# Reading an antibody interface with uracil phosphoribosyltransferase

The starting design is an antibody Fv set against uracil phosphoribosyltransferase. Every structure and binding outcome here comes from computation, and none from measurement.

Target sequence: MIRDENTNRADFIFYSNRINRLLVEEALNHLPVLPHTITTPVGRSYAGVKFEGKICGVSIMRAGEAMEQALRECCRSVRIGKILIQRDEETSQPKLFYDKLPEDIKERWVLLLDPMLATGGSALMAVDVLRSRGVPEEHICFLNLIASPEGAANFAQKFPKVRIVTAFVDQGLNEKNYIVPGLGDFGDRFYTL

Starting design: VH: QVQLVQSGAEVKKPGASVKVSCKASGYISEDYATHWVRQAPGQGLEWMGETLPFLRVTTYNEKFKGKATMTRDTSTSTAYMELSSLRSEDTAVYYCTIVNVPKLKDVYWGQGTLVTVSS VL: DIVMTQTPLSLSVTPGQPASISCRSSQSIPPLNPYNSLEWYLQKPGQSPKLLIYKISNRKSGVPDRFSGSGSGTDFTLKISRVEAEDVGVYYCFQRSSDGSTFGQGTKLEIK

Folding the sequences together gives this model.
Amino acid sequence: MIRDENTNRADFIFYSNRINRLLVEEALNHLPVLPHTITTPVGRSYAGVKFEGKICGVSIMRAGEAMEQALRECCRSVRIGKILIQRDEETSQPKLFYDKLPEDIKERWVLLLDPMLATGGSALMAVDVLRSRGVPEEHICFLNLIASPEGAANFAQKFPKVRIVTAFVDQGLNEKNYIVPGLGDFGDRFYTL
Amino acid sequence: QVQLVQSGAEVKKPGASVKVSCKASGYISEDYATHWVRQAPGQGLEWMGETLPFLRVTTYNEKFKGKATMTRDTSTSTAYMELSSLRSEDTAVYYCTIVNVPKLKDVYWGQGTLVTVSS
Amino acid sequence: DIVMTQTPLSLSVTPGQPASISCRSSQSIPPLNPYNSLEWYLQKPGQSPKLLIYKISNRKSGVPDRFSGSGSGTDFTLKISRVEAEDVGVYYCFQRSSDGSTFGQGTKLEIK
């Protein structure tokens, strides 16, 4: 089933969107909250919580776009910035080509969106962009669908205060960066936690 | 080589709207941003706004917010700019231009579309 | 909004002599966003503008090496080391930004 690339694309997108919503909810659970009272149209009140500060998403394009919809489904009025990082044709290294971020981003909690963490170069560069705009490292939460062990280790080593929320850690780098079900104990712990 | 072909000249009355098209001949990737630029008779170039469809971003010059609407049909490689509530000072040549966002040197311009607004 | 101011607005040059056009922005161009670019365009009479220089100093392929761009911060310069008859037209500096872009007023270059 998963080995049939053409037949499984619709299934891949469907399952990815479901997982992305879970990633967003997990990331939101780590944000500071304050008690908040909600009054319904019929005059009843409920105890709840709300986020302490403002949030925004930041997509590492193009792949991060897949996670934007999940974020908007969880946070109706969320603002989403864009960072375009692609491989430089001459050096084969990641290169920043474009960014458009909220003007007040330094005052926000940032959900950084990239479904694929291979070598980590794009993610590292995106965090540097956010820090250059005044975002504290501890206000950044990186949401990721699939990570390589090397990429995850590199990212955590350089930015230990950035929270990482990932669904799968691959056993190694794969040439196509496809989701590989059955990621061993780490994957099982993620779903059972 | 990409060529941009714009729709033909138009004459409009004040208060009307105009929609200028800009079609690429040949393949262009979604990495191209489309800009709209106008030039009133005897005057300089004025940037109106841009669309980056692959990023779902549109940025308007503040002067044209609420007056210009920029869209793109990726299946036909055609960009559109609609200008509403036309006034005589909107008489100008309107250019589309595209730029490859990763490679800022890959820039192409349309031939321009004259829009004349007269009573 | 960023304002781009060109000087001079008109320039008359003897063939073979150098020319220099200045462009000043009202705000520094942020260096970290690579989409942000300071560009120079030439519009010959009756034609669409053509790109000469991007990213301050990079010459587009096919542009003669007598054209050079320089500058930093808010001050930028286009130089033509030896003006030729084909260089006649209006030169524009252009500040490209993801937050919005702006042309200078233009500098008309004529041959004496």
């Amino acid at each position: 089933m998963i080995r049939d690339e053409n037949t499984n694309r619709a299934d891949f997108i469907f399952y990815s969107n479901r997982i992305n919503r879970l990633l967003v909810e997990e990331a939101l659970n780590h944000l500071p909250v304050l008690p908040h009272t909600i009054t319904t149209p019929v005059g009843r009140s409920y105890a709840g919580v709300k986020f302490e500060g403002k949030i925004c998403g930041v997509s590492i394009m193009r792949a991060g776009e897949a996670m934007e919809q999940a974020l908007r489904e969880c946070c109706r009025s969320v603002r989403i910035g864009k960072i375009l990082i692609q491989r430089d044709e001459e050096t084969s290294q990641p290169k920043l080509f474009y960014d458009k971020l909220p003007e007040d981003i330094k005052e926000r909690w940032v959900l950084l969106l990239d479904p694929m963490l291979a070598t980590g170069g794009s993610a590292l560069m995106a965090v540097d962009v956010l820090r250059s705009r005044g975002v504290p490292e501890e206000h950044i939460c990186f949401l990721n669908l699939i990570a390589s062990p090397e990429g995850a280790a590199n990212f955590a080593q350089k930015f230990p205060k950035v929270r990482i929320v990932t669904a799968f850690v691959d056993q190694g780098l794969n040439e196509k960066n496809y989701i590989v079900p059955g990621l061993g104990d780490f994957g099982d712990r993620f779903y059972t936690l | 080589q990409v060529q941009l072909v714009q729709s033909g000249a138009e004459v409009k009355k004040p208060g009307a709207s105009v929609k200028v098209s800009c079609k690429a001949s040949g393949y262009i990737s979604e990495d191209y941003a489309t800009h709209w630029v106008r030039q009133a008779p005897g005057q300089g170039l004025e940037w109106m706004g841009e669309t980056l469809p692959f990023l779902r971003v549109t940025t308007y010059n503040e002067k044209f917010k609420g007056k210009a609407t920029m869209t793109r049909d990726t299946s036909t490689s055609t960009a559109y700019m609609e200008l509403s509530s036309l006034r005589s000072e909107d008489t100008a040549v309107y250019y589309c231009t595209i730029v490859n966002v990763p490679k800022l040197k890959d820039v192409y311009w349309g031939q321009g579309t004259l829009v004349t607004v007269s009573s | 909004d960023i304002v781009m101011t060109q000087t001079p607005l008109s320039l008359s040059v003897t063939p073979g002599q150098p020319a220099s056009i200045s462009c000043r922005s009202s705000q520094s161009i942020p260096p970290l966003n690579p989409y942000n670019s300071l560009e120079w365009y030439l519009q010959k009479p009756g034609q669409s503008p053509k790109l000469l220089i991007y990213k301050i100093s990079n010459r587009k392929s096919g542009v003669p090496d007598r054209f050079s761009g320089s500058g930093s911060g808010t001050d930028f310069t286009l130089k033509i080391s030896r003006v030729e008859a084909e260089d006649v037209g209006v030169y524009y500096c252009f500040q490209r930004s993801s937050d919005g872009s702006t042309f200078g007023q233009g500098t008309k270059l004529e041959i004496k």

Residues are numbered sequentially along each chain, without an antibody numbering scheme.

The Fv sits across the target's strands. Heavy-chain CDR-H2 covers target Met61, Lys82, Leu84 and Tyr98 and forms a salt bridge with Glu65 on a helix. CDR-H3 meets target Phe97 and Tyr98, while light-chain CDR-L1 and CDR-L3 follow the target strand from Leu96 to Lys100. This design is the first lead, and each round modifies the current lead.

## Round 1

Heavy-chain Leu52, in CDR-H2, rests against target Tyr98. Is Leu52Phe an upgrade?

Yes, a predicted upgrade, and it becomes the current lead. Phenylalanine keeps Tyr98 and also reaches target Leu84. The larger ring probably fills the nonpolar space between them better.

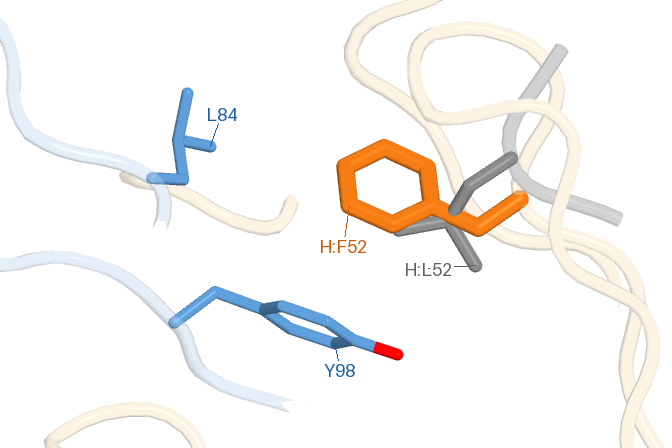
Heavy-chain Leu52Phe beside target Leu84 and Tyr98, with the old side chain gray, the new one orange and target residues blue. Only one of the repeated predictions is pictured each time, with dashes for its possible hydrogen bonds; the text follows the consensus of the predictions, so the two can differ.

## Round 2

Heavy-chain Pro102, in CDR-H3, lies against target Phe97. Does Pro102Lys make the binder stick better?

Yes, it improves predicted binding and is carried forward. Lysine retains Phe97 and hydrogen-bonds to target Gln86. Its hydrocarbon stem likely suits the ring while its amine reaches a polar partner.

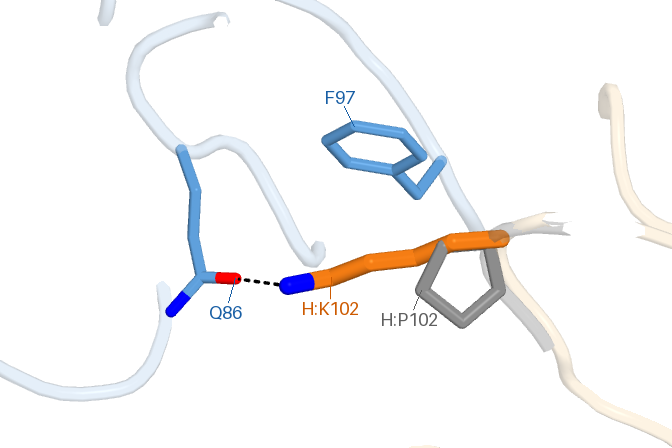
Heavy-chain Pro102Lys with target Gln86 and Phe97.

## Round 3

Light-chain Asn33, in CDR-L1, nestles against target Asp99 and hydrogen-bonds to its backbone. What is the verdict on Asn33Ser?

Detrimental in the model, so the current lead stands. Serine still hydrogen-bonds to target Asp99, and heavy-chain Glu50 gains a bond to target Tyr98, but asparagine's close fit and backbone bond are gone. The longer amide seems better matched to this strand.

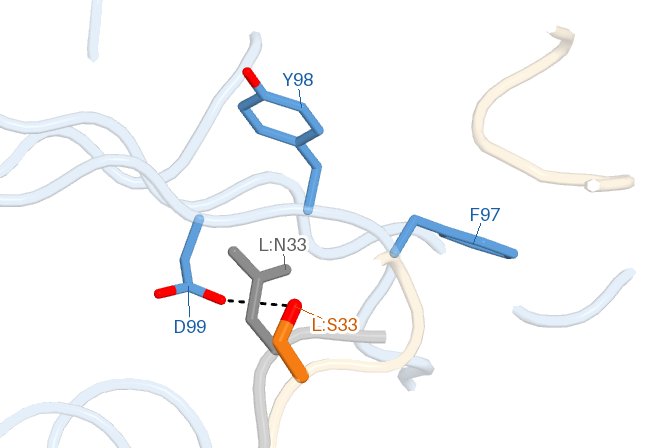
Light-chain Asn33Ser with target Phe97, Tyr98 and Asp99.

## Round 4

Heavy-chain Phe54, in CDR-H2, contacts target Arg62 and Leu84. Is the Phe54Glu variant going to bind worse?

No, it is predicted to bind about equally, and the current lead stays. Glutamate only grazes target Met61, Arg62 and Glu65, forming no salt bridge. Losing the ring at no clear cost suggests that it contributes little.

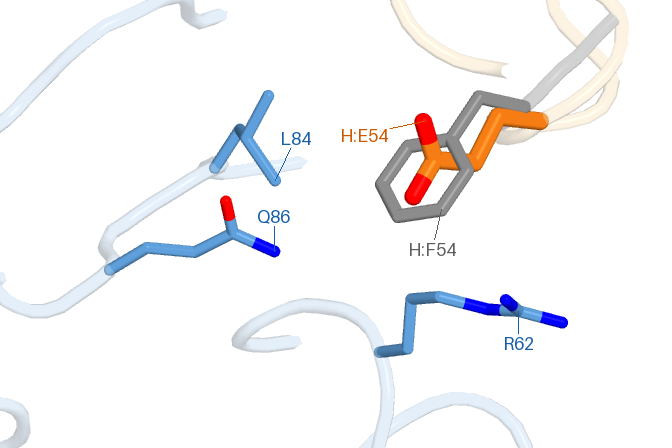
Heavy-chain Phe54Glu with target Arg62, Leu84 and Gln86.

## Round 5

Light-chain Tyr35, in CDR-L1, leans on target Tyr98. Does Tyr35Ile help, hurt or make no difference?

It hurts predicted binding badly and is dropped. Isoleucine still touches Tyr98, and heavy-chain Glu50 gains a hydrogen bond to that residue, so the contacts alone do not explain the loss. A branched side chain may substitute poorly for a flat ring.

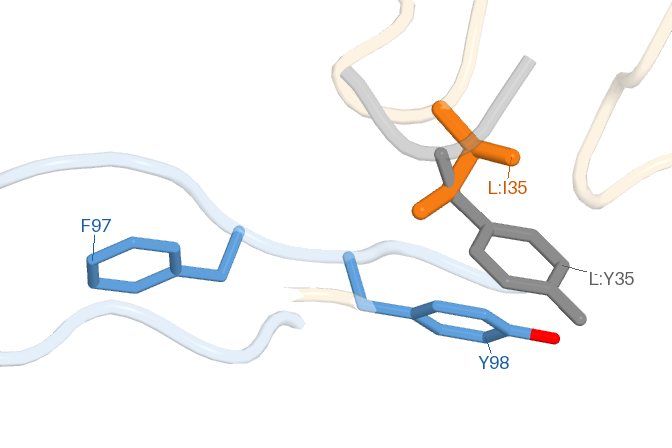
Light-chain Tyr35Ile with target Phe97 and Tyr98.

## Round 6

Light-chain Ser98, in CDR-L3, touches target Tyr98, hydrogen-bonds to the backbone of target Asp99, and bonds through its own backbone to target Lys100. Is Ser98Ile an upgrade?

No, a large predicted downgrade, and serine stays. Isoleucine contacts only Lys100, without the hydrogen bonds. Heavy-chain contacts also shift: Phe54 gains target Met61 and Leu55 gains Lys82, but Phe52 and Leu55 lose target Leu84, and Arg56 loses its salt bridge to target Glu65. A small polar residue apparently lets the Fv seat closely.

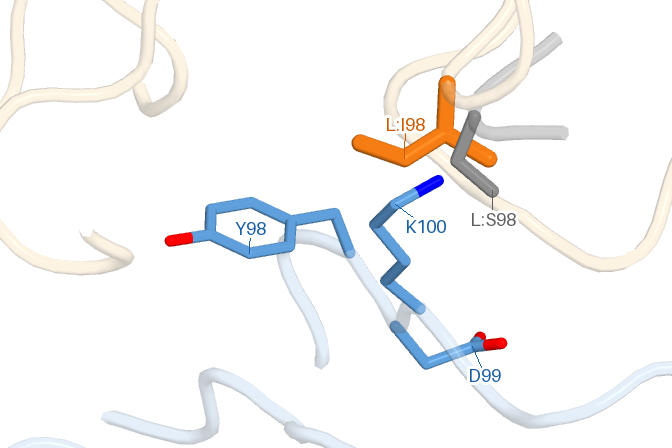
Light-chain Ser98Ile with target Tyr98, Asp99 and Lys100.

## Round 7

Heavy-chain Phe52 spans target Leu84 and Tyr98, while heavy-chain Lys102 touches target Phe97 and bonds to Gln86. Do Phe52Trp and Lys102Met together improve binding?

No, they make predicted binding worse, and neither is kept. Tryptophan retains both partners. Methionine touches target Leu84, Gln86 and Phe97 but loses the hydrogen bond. That loss or tryptophan's bulk could be responsible; the paired change cannot separate them.

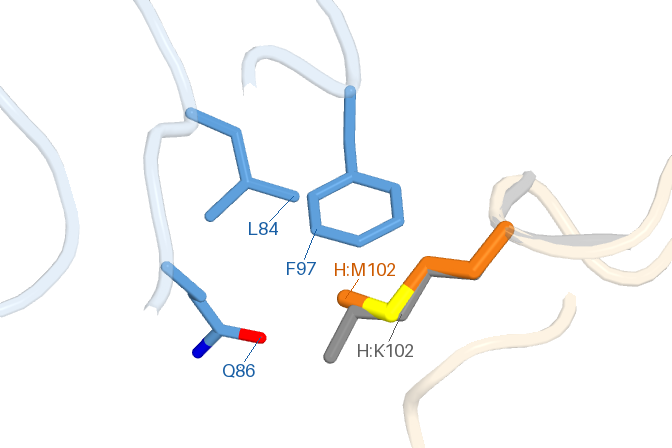
Heavy-chain Lys102Met with target Leu84, Gln86 and Phe97.

## Round 8

Heavy-chain Leu55, in CDR-H2, sits among target Met61, Leu84 and Tyr98, with its backbone bonded to target Lys82. What is the verdict on Leu55Gly?

Severely detrimental as computed, so leucine remains. Glycine offers only a backbone hydrogen bond to target Glu65. In the heavy chain, Phe52 loses target Leu84 and Arg56 loses its salt bridge, though Phe54 picks up target Met61 and Lys102 picks up Leu84. Leucine probably anchors the loop in this hydrophobic patch.

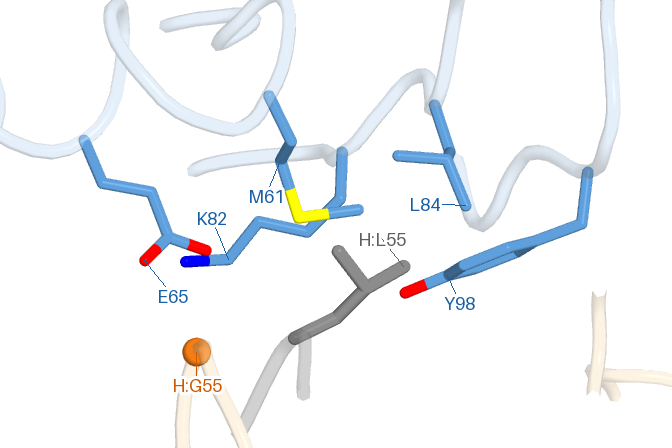
Heavy-chain Leu55Gly with target Met61, Glu65, Lys82, Leu84 and Tyr98.

## Round 9

Light-chain Pro34, in CDR-L1, fits against target Leu96 and Phe97. Will the Pro34Leu variant bind worse?

Yes, far worse by prediction, and it is set aside. The variant cannot be placed reliably on the target, so its contacts are unknown. Proline's compact, rigid ring may hold the loop in a shape that fits the strand.

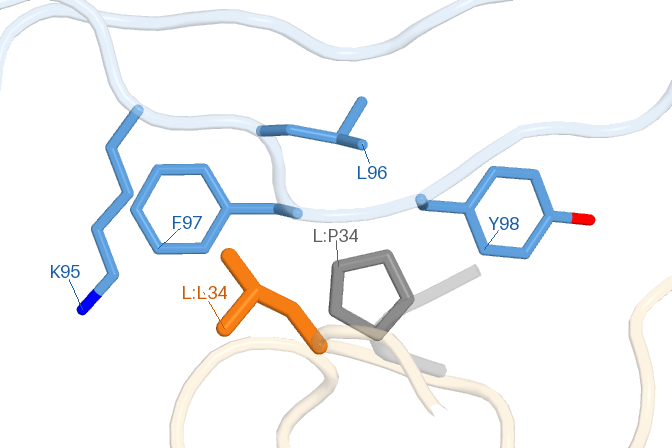
Light-chain Pro34Leu, laid onto the earlier design's pose, with target Lys95, Leu96, Phe97 and Tyr98.

## Round 10

Heavy-chain Phe52 touches target Leu84 and Tyr98, and heavy-chain Val101, in CDR-H3, also meets Tyr98. Do Phe52Tyr and Val101Tyr together help, hurt or change little?

They hurt greatly in the model and are discarded. Both tyrosines touch Tyr98, but position 52 loses Leu84. Light-chain Asn33 loses its hold on target Asp99, light-chain Leu32 meets target Asp128, and heavy-chain Arg56 approaches the like-charged target Arg62. Crowding around Tyr98 may shift the Fv, though neither substitution can be blamed alone.

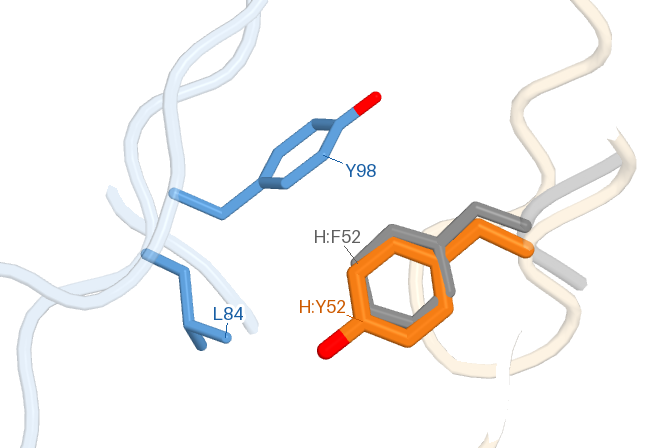
Heavy-chain Phe52Tyr with target Leu84 and Tyr98.

## Round 11

In heavy-chain CDR-H2, Glu50 just brushes target Tyr98 and Val57 rests on target Lys100. Is Glu50Trp with Val57Asp an upgrade?

No, a steep predicted downgrade, leaving the current lead unchanged. Tryptophan settles against Tyr98, but aspartate finds no lasting partner, even in the lysine. Heavy-chain Phe52 and Leu55 both lose target Leu84. Added bulk, the loss of valine's nonpolar contact, or both may unseat the loop.

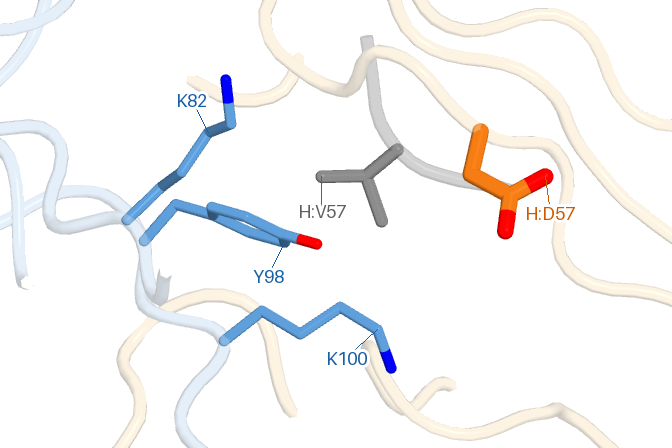
Heavy-chain Val57Asp with target Lys82, Tyr98 and Lys100.

## Round 12

Light-chain Asp99, in CDR-L3, forms a salt bridge with target Lys100. Does Asp99Leu give a tighter grip?

No, predicted binding stays roughly where it was, and aspartate is retained. Leucine lies against target Lys100 and Glu103. Contact with their hydrocarbon stems may offset the lost salt bridge.

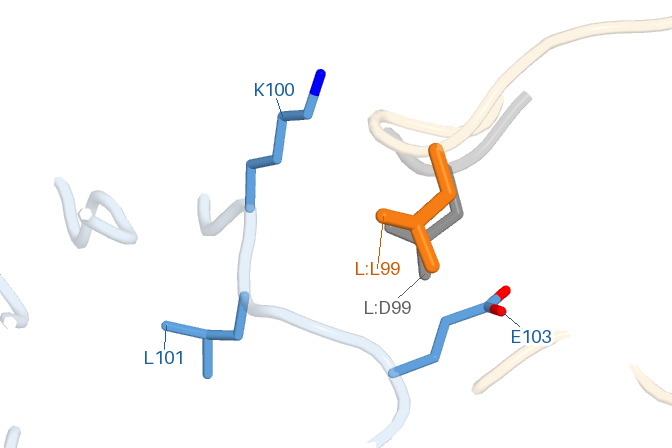
Light-chain Asp99Leu with target Lys100, Leu101 and Glu103.

## Round 13

Heavy-chain Thr59, in CDR-H2, makes only glancing contact with target Lys100. What is the verdict on Thr59Tyr?

Strongly detrimental by prediction, so it goes no further. Tyrosine presses against Lys100, but heavy-chain Val57 loses that residue and heavy-chain Phe52 loses target Leu84. The ring appears to make its contact by displacing its neighbors.

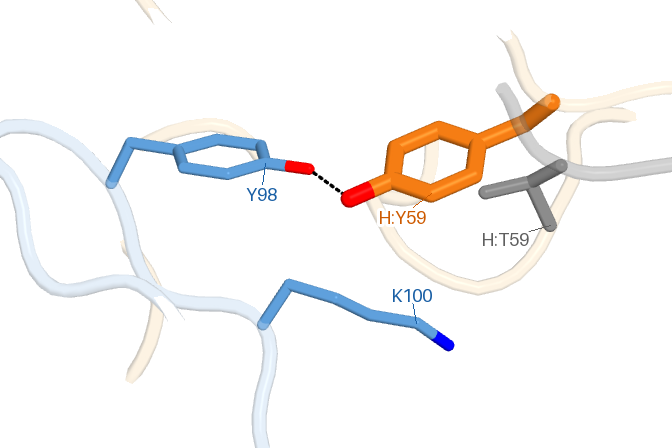
Heavy-chain Thr59Tyr with target Tyr98 and Lys100.

## Round 14

Heavy-chain Asp31, in CDR-H1, has no lasting target contact, while heavy-chain Phe54 touches target Arg62 and Leu84. Will Asp31Tyr with Phe54Leu bind worse?

No, it is predicted to bind better and becomes the current lead. Tyrosine lies across target Leu84 and Gln86 and hydrogen-bonds to Gln86, while heavy-chain Lys102 loses its own bond there. Leucine only skims target Met61, Arg62 and Leu84. The new tyrosine contacts offer a plausible explanation, but neither substitution is tested alone.

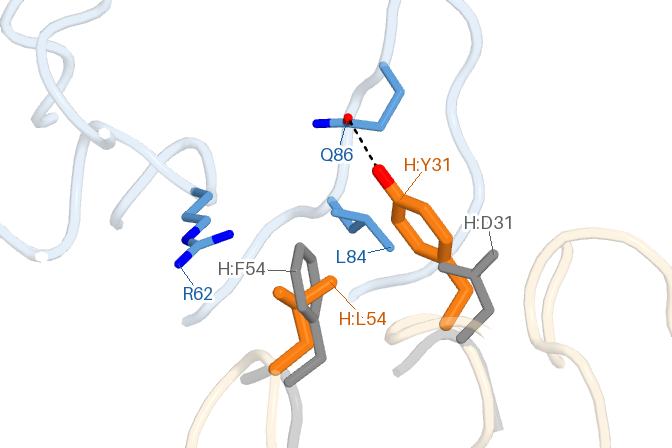
Heavy-chain Phe54Leu and Asp31Tyr with target Arg62, Leu84 and Gln86.

## Round 15

Heavy-chain Tyr31 covers target Leu84 and bonds to Gln86. Heavy-chain Leu55 touches target Met61, Lys82, Leu84 and Tyr98. Do Tyr31Arg and Leu55Ile together help, hurt or leave things level?

They hurt predicted binding and are not adopted. Arginine makes no stable contact, and isoleucine keeps the backbone bond to Lys82 and the hydrophobic partners but no longer rests against Lys82. Heavy-chain Leu54 moves onto Leu84 and heavy-chain Lys102 regains its Gln86 bond, evidently without compensating. Losing the ring or changing leucine's branching could each contribute.

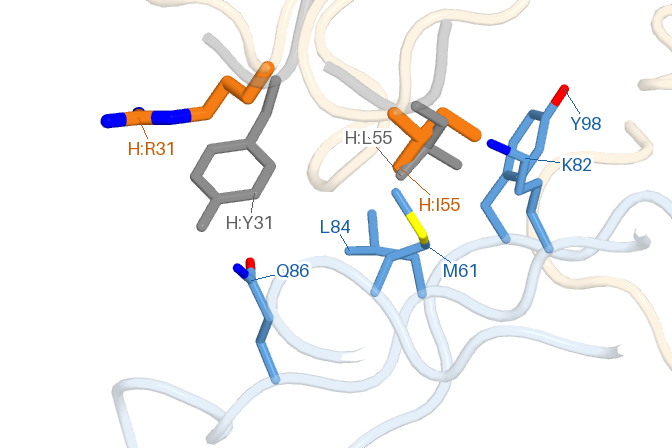
Heavy-chain Leu55Ile and Tyr31Arg with target Met61, Lys82, Leu84, Gln86 and Tyr98.

## Round 16

Light-chain Tyr35 lies against target Tyr98. Is Tyr35Glu an upgrade?

No, a computed downgrade, and tyrosine stays. Glutamate has no settled contact. In the light chain, Asn33 loses target Asp99, Leu32 loses target Ser132, and Lys55 nears the like-charged target Lys95. New links from heavy-chain Glu50 to target Tyr98 and from light-chain Asp99 to target Arg133 do not make up the difference. Together with round 5, this suggests a preference for the aromatic ring.

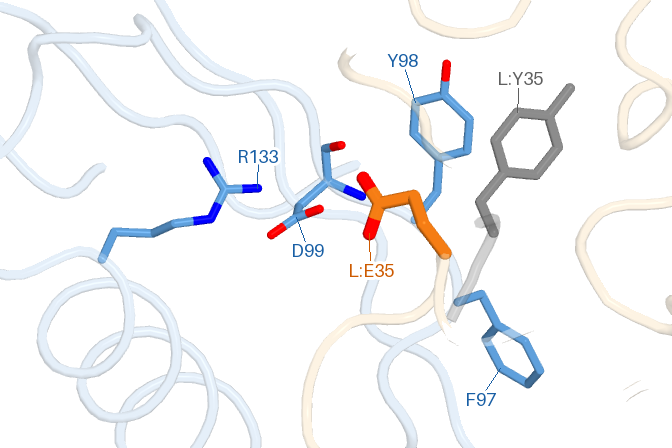
Light-chain Tyr35Glu with target Phe97, Tyr98, Asp99 and Arg133.

## Round 17

Heavy-chain Glu30, in CDR-H1, forms a salt bridge with target Arg62. Does Glu30Trp strengthen binding?

No, it weakens predicted binding, and the current lead holds. Tryptophan finds no consistent partner, so the likely cost is a charge pair lost with nothing in return.

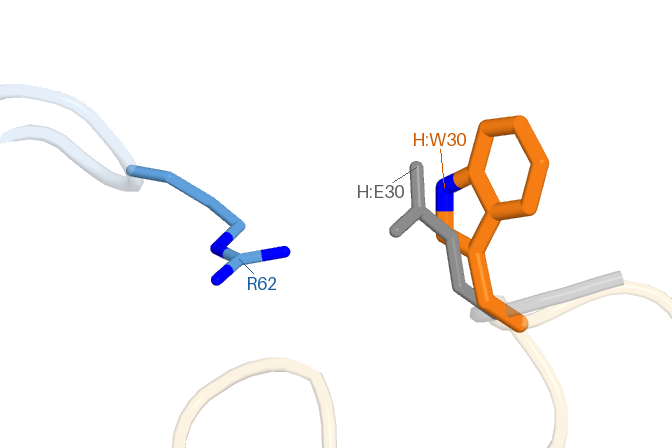
Heavy-chain Glu30Trp with target Arg62.

## What the target wants

The best design is the lead from round 14, carrying heavy-chain Asp31Tyr, Leu52Phe, Phe54Leu and Pro102Lys. It is predicted to bind far better than the start, with a confidently modelled interface.

Final design: VH: QVQLVQSGAEVKKPGASVKVSCKASGYISEYYATHWVRQAPGQGLEWMGETFPLLRVTTYNEKFKGKATMTRDTSTSTAYMELSSLRSEDTAVYYCTIVNVKKLKDVYWGQGTLVTVSS VL: DIVMTQTPLSLSVTPGQPASISCRSSQSIPPLNPYNSLEWYLQKPGQSPKLLIYKISNRKSGVPDRFSGSGSGTDFTLKISRVEAEDVGVYYCFQRSSDGSTFGQGTKLEIK

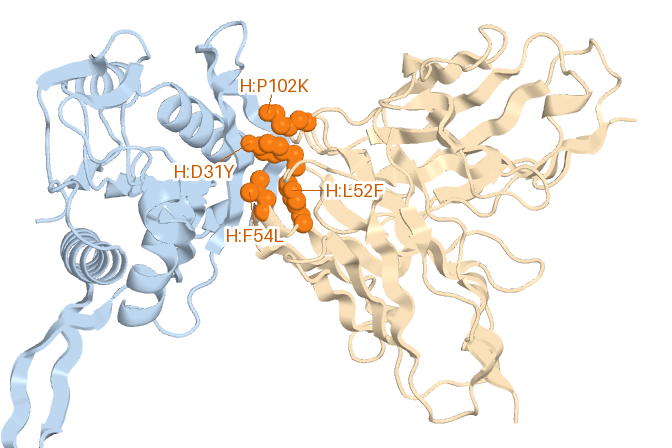
The whole final complex, with the target pale blue, the binder pale orange and side chains that differ from the start as orange spheres.

The predictions favor well-fitted nonpolar cover over target Met61, Leu84 and Tyr98, supplied by heavy-chain Phe52 and Leu55. Heavy-chain Tyr31, favored as part of a pair, extends that cover and bonds to target Gln86. Heavy-chain Val101 and Lys102 meet target Phe97, with lysine preferred to proline at 102.

Along the target strand from Leu96 to Lys100, they favor the original light-chain residues: rigid Pro34, aromatic Tyr35, and the small polar Asn33 and Ser98, which bond to the target's backbone. On the helix, they favor keeping acidic heavy-chain Glu30 opposite target Arg62, and the best design also pairs basic heavy-chain Arg56 with target Glu65. Heavy-chain position 54 and light-chain position 99 appear more tolerant.

The predictions disfavor stripping away the heavy-chain Leu55 side chain, making light-chain Ser98 bulky and nonpolar, or placing a large ring at heavy-chain position 59. Paired changes that put larger rings at heavy-chain 50, 52 or 101 also fare poorly. A new contact is a poor trade when it pulls the binder off target Leu84 or breaks its bonds to the strand.